# Substitutions in a minibinder against a GNAT acetyltransferase

The target was a GNAT family acetyltransferase from Ligilactobacillus acidipiscis.

Target sequence: MVWFDDLIIRGRDSLFNRILFIYTNYFILSDKADEKAIHVLLKREDKLVAYTRIVPHTDQVHISFGRVLVVKEYRKHELGRKVVQATLNQIQKQFPAKEIKIQAQSYLQNFYSSFGFSPVSDVYLEDNIPHLDMILKK

Starting binder sequence: VSNLELRGSPRIRSANPVGQDDNGRAAVIVVIEDGDRVLRYRFTMPAETAIRLALMPSAQMIEELRRHPGRRLNQ

Modelled complex:
């Protein structure tokens, strides 16, 4: 069995500064997004091995997440699924009334569908990369 | 090594990973405000680096980006 510790960091939560990485304003499209950002990290043996970021959706109705990253050494351990599941669990905990809407790269549509996400837009280009909007309803 | 041609007091507007390959390298789209200009770059770096980048202050991020292959994107 391979275990991963999940780490939850709020953008301005000083309680986590010594053992967690807390940064505001470094990746902002707006200051409000950073103030409400929740960083979900998976650690193993003091190494960060996976990451996502929870932010309000730009429509100001849904909650969203993105910036899904997984390190090479742990790709065989379904780390992508684990970090997304940890992200969904955190959203349910912090925002139980909110439905989740993401901008997914189109090649990951089947991956996100396996969590119950459904497409709600046509495919479009973001930075010349095909994307679509997907929603996970409660 | 990338060709970051920055003139003023550049600031990172956004840095979003857009893919990972089977070798654990991430592609990151970075949008930089440099004076009156908005510049868009695609960088390639190890996924571990991209995770640390997401947590860095803007000035450190710019210096880290100089160490990785990057190309400017067309508008």
């Amino acid at each position: 069995m391979v275990w991963f510790d999940d780490l939850i960091i709020r953008g301005r939560d000083s309680l986590f500064n010594r053992i967690l990485f807390i940064y505001t304003n470094y990746f902002i499209l707006s200051d409000k997004a950073d103030e409400k950002a929740i960083h979900v990290l998976l650690k193993r043996e003091d190494k960060l091995v996976a990451y996502t970021r929870i932010v309000p959706h730009t429509d100001q109705v849904h909650i969203s997440f993105g910036r899904v990253l997984v390190v090479k050494e742990y790709r065989k351990h379904e780390l992508g699924r684990k970090v997304v599941q940890a992200t969904l669990n955190q959203i349910q905990k912090q925002f139980p009334a909110k439905e989740i809407k993401i901008q997914a790269q189109s090649y990951l549509q089947n991956f996100y569908s396996s969590f119950g996400f459904s497409p709600v837009s046509d495919v479009y280009l973001e930075d010349n990369i095909p994307h679509l909007d997907m929603i996970l309803k409660k | 090594v990338s060709n970051l041609e920055l003139r003023g007091s550049p600031r990172i507007r956004s840095a979003n990973p857009v893919g990972q390959d089977d070798n654990g390298r991430a592609a990151v789209i970075v949008v930089i405000e440099d004076g009156d200009r908005v510049l868009r770059y695609r960088f390639t770096m190890p996924a571990e680096t991209a995770i640390r980048l997401a947590l860095m202050p803007s000035a450190q991020m710019i210096e880290e980006l100089r160490r990785h292959p990057g190309r400017r994107l067309n508008q």

Nothing here was measured; every structure and every effect on binding was a prediction.

Step 1. A54L, in the binder's first helix, ranked far better than the starting design, which the calculation could not place reliably on the target. The new leucine rested against target Y51 and R67. Its longer side chain probably reached nonpolar surface on the tyrosine ring and the arginine stem that alanine could not. This design became the reference, the basis for further substitutions and comparisons.

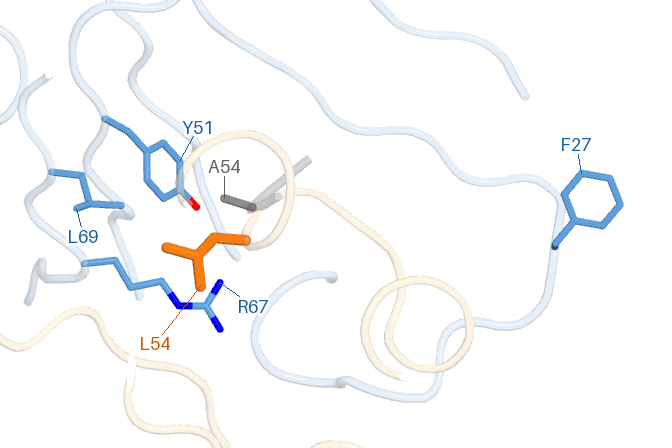
A54L is shown near target F27, Y51, R67 and L69, with the old side chain gray, the new one orange and target residues blue. These views use one predicted model apiece and draw its polar contacts as dashes; a bond that most other predictions lack is treated as absent in the text.

Step 2. S58P, in the second helix, left the ranking essentially unchanged. The serine had grazed target S30, and the proline grazed neighboring L29 instead. Proline removes a hydroxyl and restricts the backbone, but neither seemed to matter at such a marginal contact. The reference kept its serine.

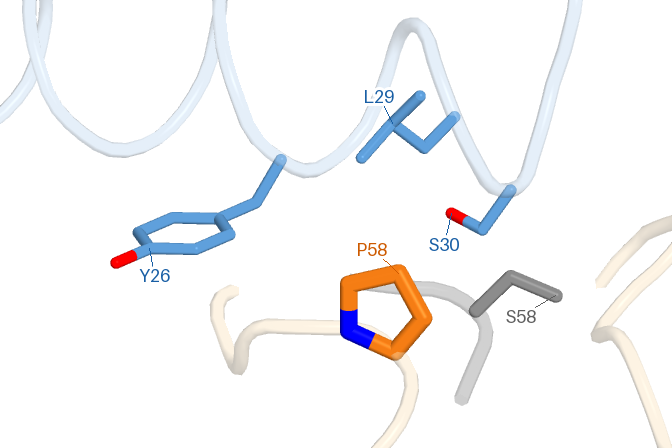
S58P is shown beside target Y26, L29 and S30.

Step 3. P57V, in the loop before the second helix, was strongly disfavored by the calculation. The proline had only brushed target L29, yet with valine the binder had no reliable placement. That contact did not explain the loss, though proline's rigid ring may have held the loop in a useful shape. Proline stayed.

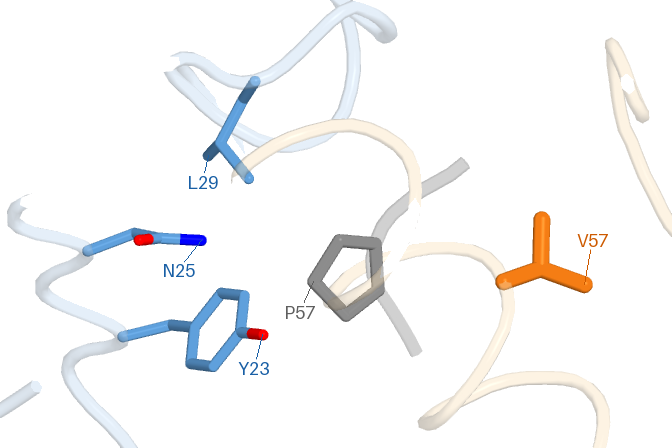
P57V is laid onto the reference pose near target Y23, N25 and L29.

Step 4. R11L in the first strand and D22V in a loop together ranked far worse. Binder R11 had lightly touched target S30, as binder D22 had target K72, and the variant could not be positioned with confidence. Both substitutions traded a charge for a hydrophobic group at probably exposed sites. Their effects could not be separated, and neither was kept.

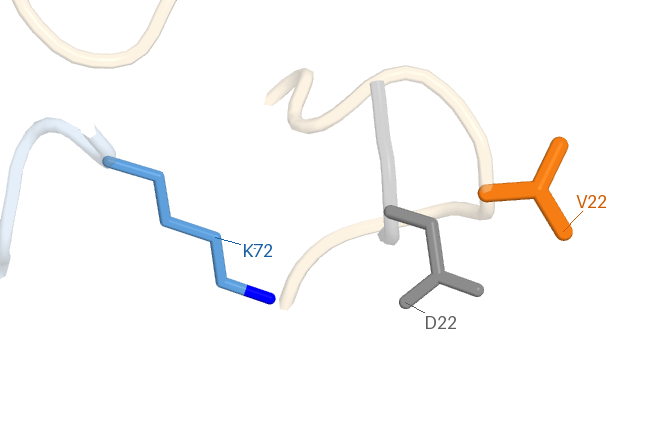
D22V is laid onto the reference pose beside target K72.

Step 5. A15Y, in the first strand, was predicted to impair binding. Tyrosine preserved the backbone hydrogen bond that alanine had made to target R67, but its ring added no steady contact. Elsewhere, binder Q20 gained a backbone hydrogen bond to target Y107, while binder L55 lost contact with target H39. The extra bulk may have nudged the binder into a poorer fit, and alanine was retained.

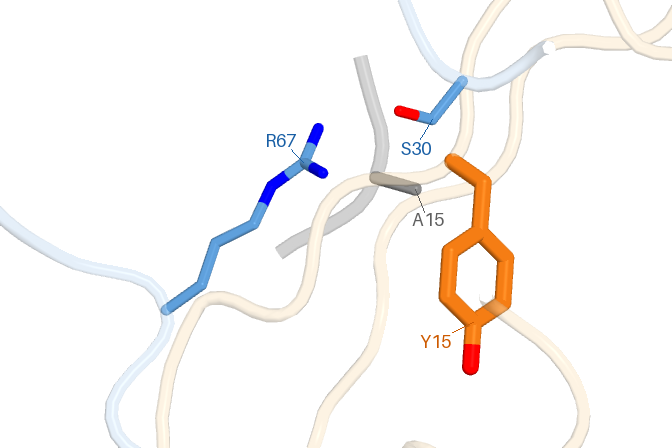
A15Y is shown with target S30 and R67.

Step 6. The calculation strongly disfavored L54V with L55D, both in the first helix. Binder L54 had lain against target Y51 and R67, and binder L55 against target F21, H39, L41 and Y51. The variant had no dependable pose. Valine shortened one side chain while aspartate brought a charge to a largely nonpolar patch, where shedding its water would probably be costly. Both were dropped.

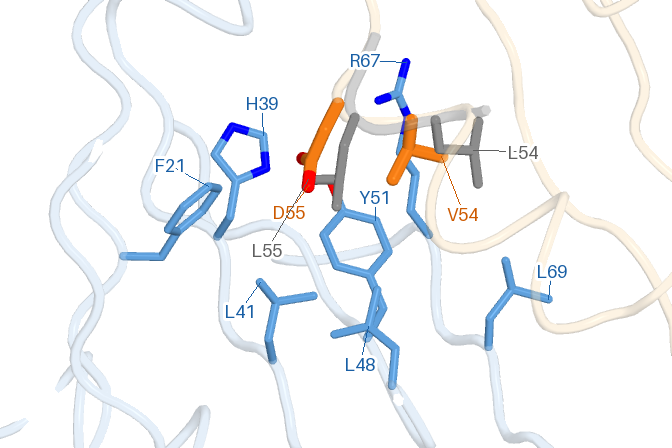
L54V and L55D are laid onto the reference pose among target F21, H39, L41, Y51 and R67.

Step 7. E48T, in the first helix, was expected to hurt binding greatly. The glutamate had only skimmed target K47, L48 and V71, but with threonine the binder's position became uncertain. Those faint contacts did not account for so large an effect. The reference was unchanged.

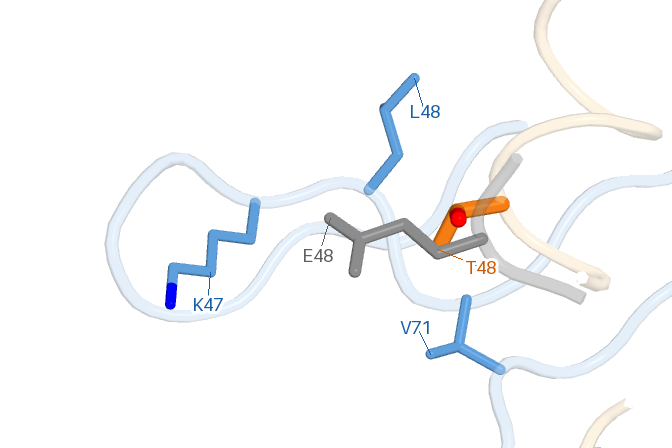
E48T is shown near target K47, L48 and V71.

Step 8. With A26F in the second strand, the design ranked far worse. Alanine had just reached target L69, and phenylalanine left the binder without a convincing placement. An aromatic ring can pair well with leucine, but there may have been no room for one here. Alanine remained.

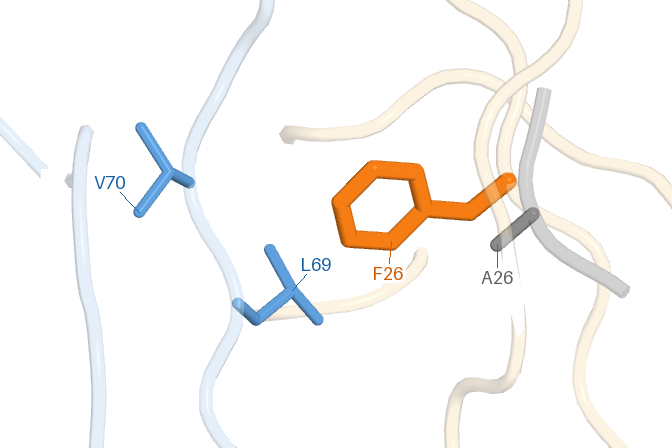
A26F is shown beside target L69 and V70.

Step 9. A50S and L55Q, both in the first helix, were predicted to impair binding severely. Binder A50 had grazed target L69, and binder L55 had covered target F21, H39, L41 and Y51. No trustworthy pose remained. Both substitutions put polar groups near hydrophobic surface, a plausible cost, although neither was isolated. The pair was discarded.

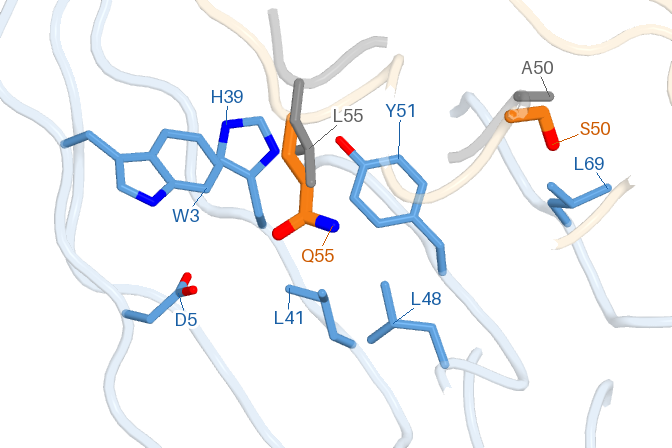
A50S and L55Q are shown among target H39, L41, L48, Y51 and L69.

Step 10. P17F in the first strand, combined with Q75H at the binder's C terminus, ranked far worse. The proline had nestled against target R67 and L69, whereas the glutamine had scarcely met target N128. The variant could not be placed reliably. Replacing a compact, well-seated ring with a bulky one seemed the likelier cause, but the pairing left this open. Neither was carried forward.

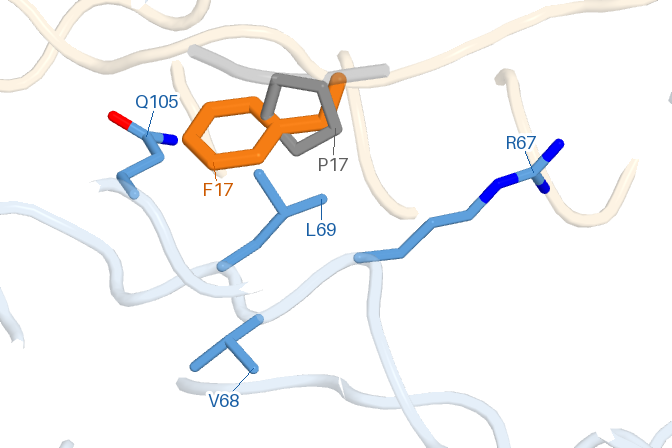
P17F is shown with target R67, V68, L69 and Q105.

Step 11. E48A, in the first helix, was heavily disfavored. The glutamate's light contacts with target K47, L48 and V71 again gave way to an uncertain pose. Since alanine suits helices, threonine's poor helix preference could not explain both results. Glutamate's reach, or its negative charge near target K47, offered a more consistent interpretation, and glutamate stayed.

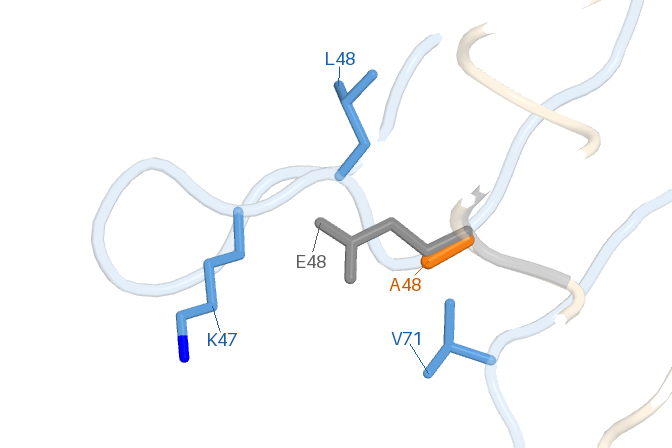
E48A is shown near target K47, L48 and V71.

Step 12. A15V, in the first strand, ranked worse and was not kept. The backbone hydrogen bond to target R67 survived, while binder L55 gained contact with target Y26 and lost it with target H39. Tyrosine at binder position 15 had caused the same loss, suggesting that larger side chains there disturbed how the first helix sat.

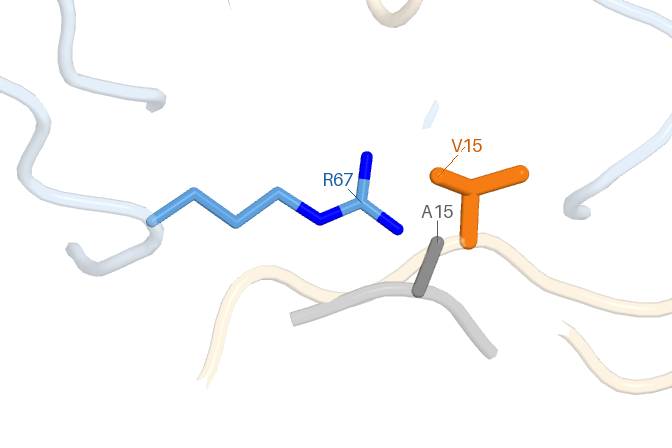
A15V is shown beside target R67.

Step 13. On its own, L54V in the first helix was expected to hurt binding. Valine still met target Y51 but no longer held target R67, and binder L55 lost contact with target L41. Leucine, which was retained, apparently had the length to span the tyrosine and the arginine. The drop was smaller than in step 6, implying that L55D had added its own cost there.

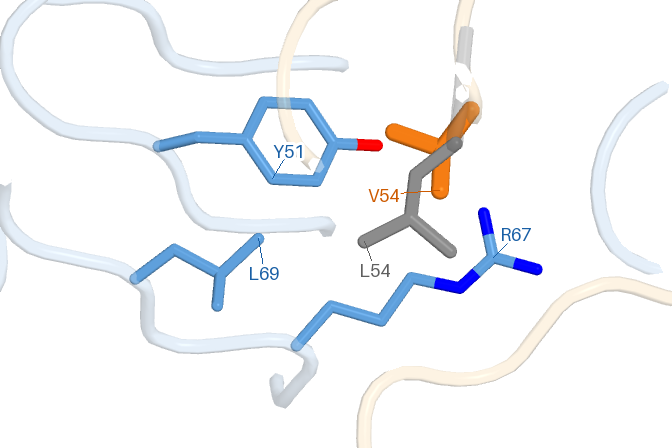
L54V is shown with target Y51, R67 and L69.

Step 14. G19D in the first strand and L55A in the first helix were together predicted to improve binding greatly. The glycine had brushed target Q105, whereas the aspartate made no lasting target contact. Of the leucine's target partners, F21, H39, L41 and Y51, alanine kept only Y51. The pose shifted, however: binder V18 gave up a backbone hydrogen bond to target Q105, while binder Q20 settled against target V71 and K72 and hydrogen bonded to the latter's backbone. The gain probably came from this reseating, though neither substitution could be credited alone. Both joined A54L in the new reference.

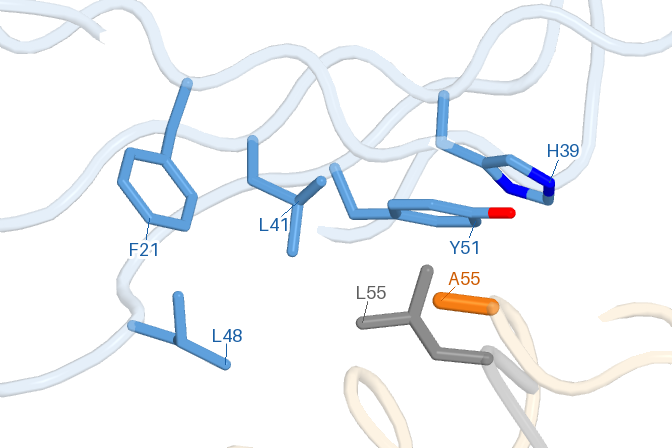
L55A is shown among target F21, H39, L41, L48 and Y51.

Step 15. I51V in the first helix, with A59V in the second, ranked far worse than the new reference. The isoleucine had contacted target L48, V49, A50, Y51 and L69. Valine, one carbon smaller, lost V49 and A50 from that set, and binder E48 no longer lay against target L48. Binder position 59 had no steady target contact before or after. Looser hydrophobic packing was a likely cause, though A59V might have affected the binder's fold. Both were dropped.

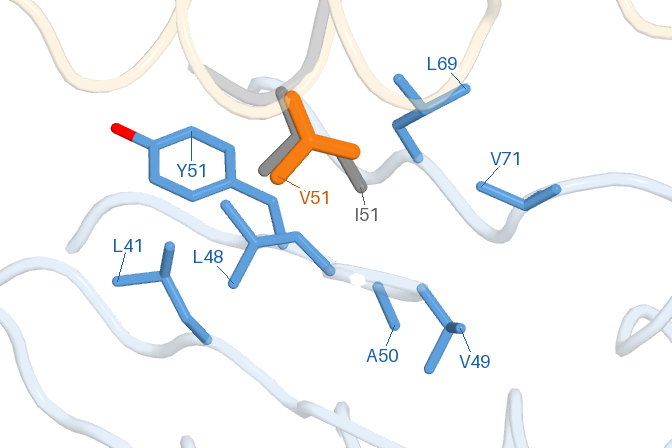
I51V is shown with target L48, V49, A50, Y51 and L69.

Step 16. The calculation disfavored A26S in the second strand paired with E48D in the first helix. In the shifted pose, binder A26 had rested on target L69, while binder E48 had lain along target K47 and L48 and hydrogen bonded to the latter's backbone. Serine only grazed target L69, and aspartate only grazed target L48. The first was perhaps too polar and the second too short, but their shares were unknown. The reference stood.

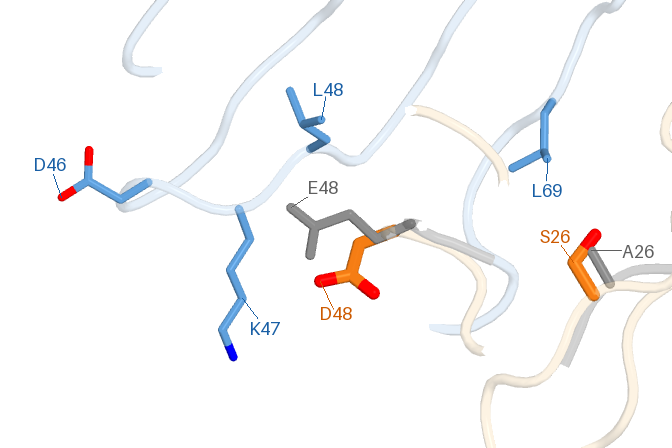
A26S and E48D are shown near target D46, K47, L48 and L69.

Step 17. I51V in the first helix and M61W in the second were expected to hurt binding badly. The isoleucine had spanned target L48 through Y51 and L69, while the methionine had hardly reached target R67. The variant had no reliable placement. Sharing I51V with step 15 cast suspicion on the valine, but it was never tested alone, and the bulky tryptophan could also have interfered. Neither was kept.

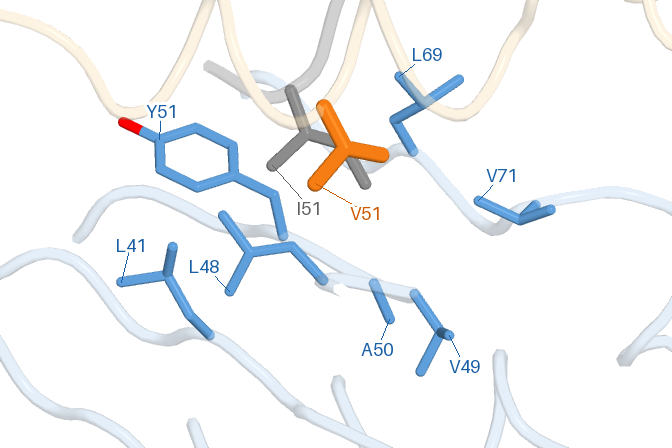
I51V is shown among target L41, L48, V49, A50, Y51, L69 and V71.

The best design overall came from step 14. It carried G19D, A54L and L55A, ranked far better than the start, and had a confidently predicted interface.

Final binder sequence: VSNLELRGSPRIRSANPVDQDDNGRAAVIVVIEDGDRVLRYRFTMPAETAIRLLAMPSAQMIEELRRHPGRRLNQ

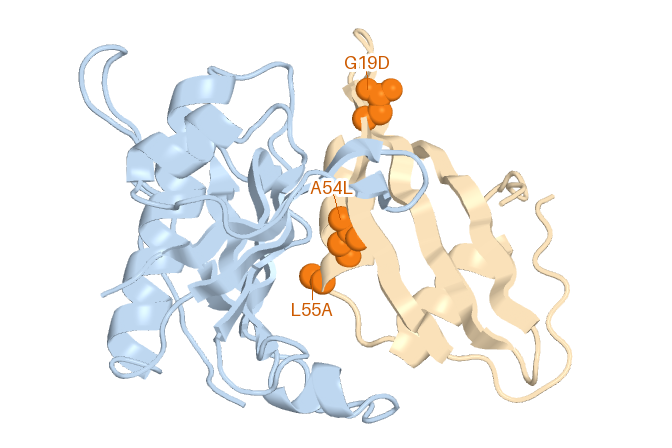
The final complex is shown with the target pale blue, the binder pale orange and the side chains that differ from the start as orange spheres.

Against this target, the predictions favored a closely fitted hydrophobic center. In the binder's first helix, L54 bridged target Y51 and R67 and made backbone hydrogen bonds to both, while I51 covered target L48 through Y51 and L69. Compact binder residues were preferred around them: A15 and P17 by target R67, A26 by target L69, and A55 by target Y51, the last favored in combination with D19. In the loop, binder P57 met target I28.

Polar binder residues surrounded that center. E48 reached the backbone of target L48, and Q20 the backbone of target V70 and K72. Binder D22 and R40 formed salt bridges with target K72 and D127 respectively, and binder S58 hydrogen bonded to target D34, although none of these bonds was tested singly in the final pose. The predictions argued against shortening binder L54, enlarging A15 or A26, and replacing E48 or P57. Less directly, through paired substitutions, they also argued against trimming binder I51, adding bulk at P17, or placing a polar side chain at position 55.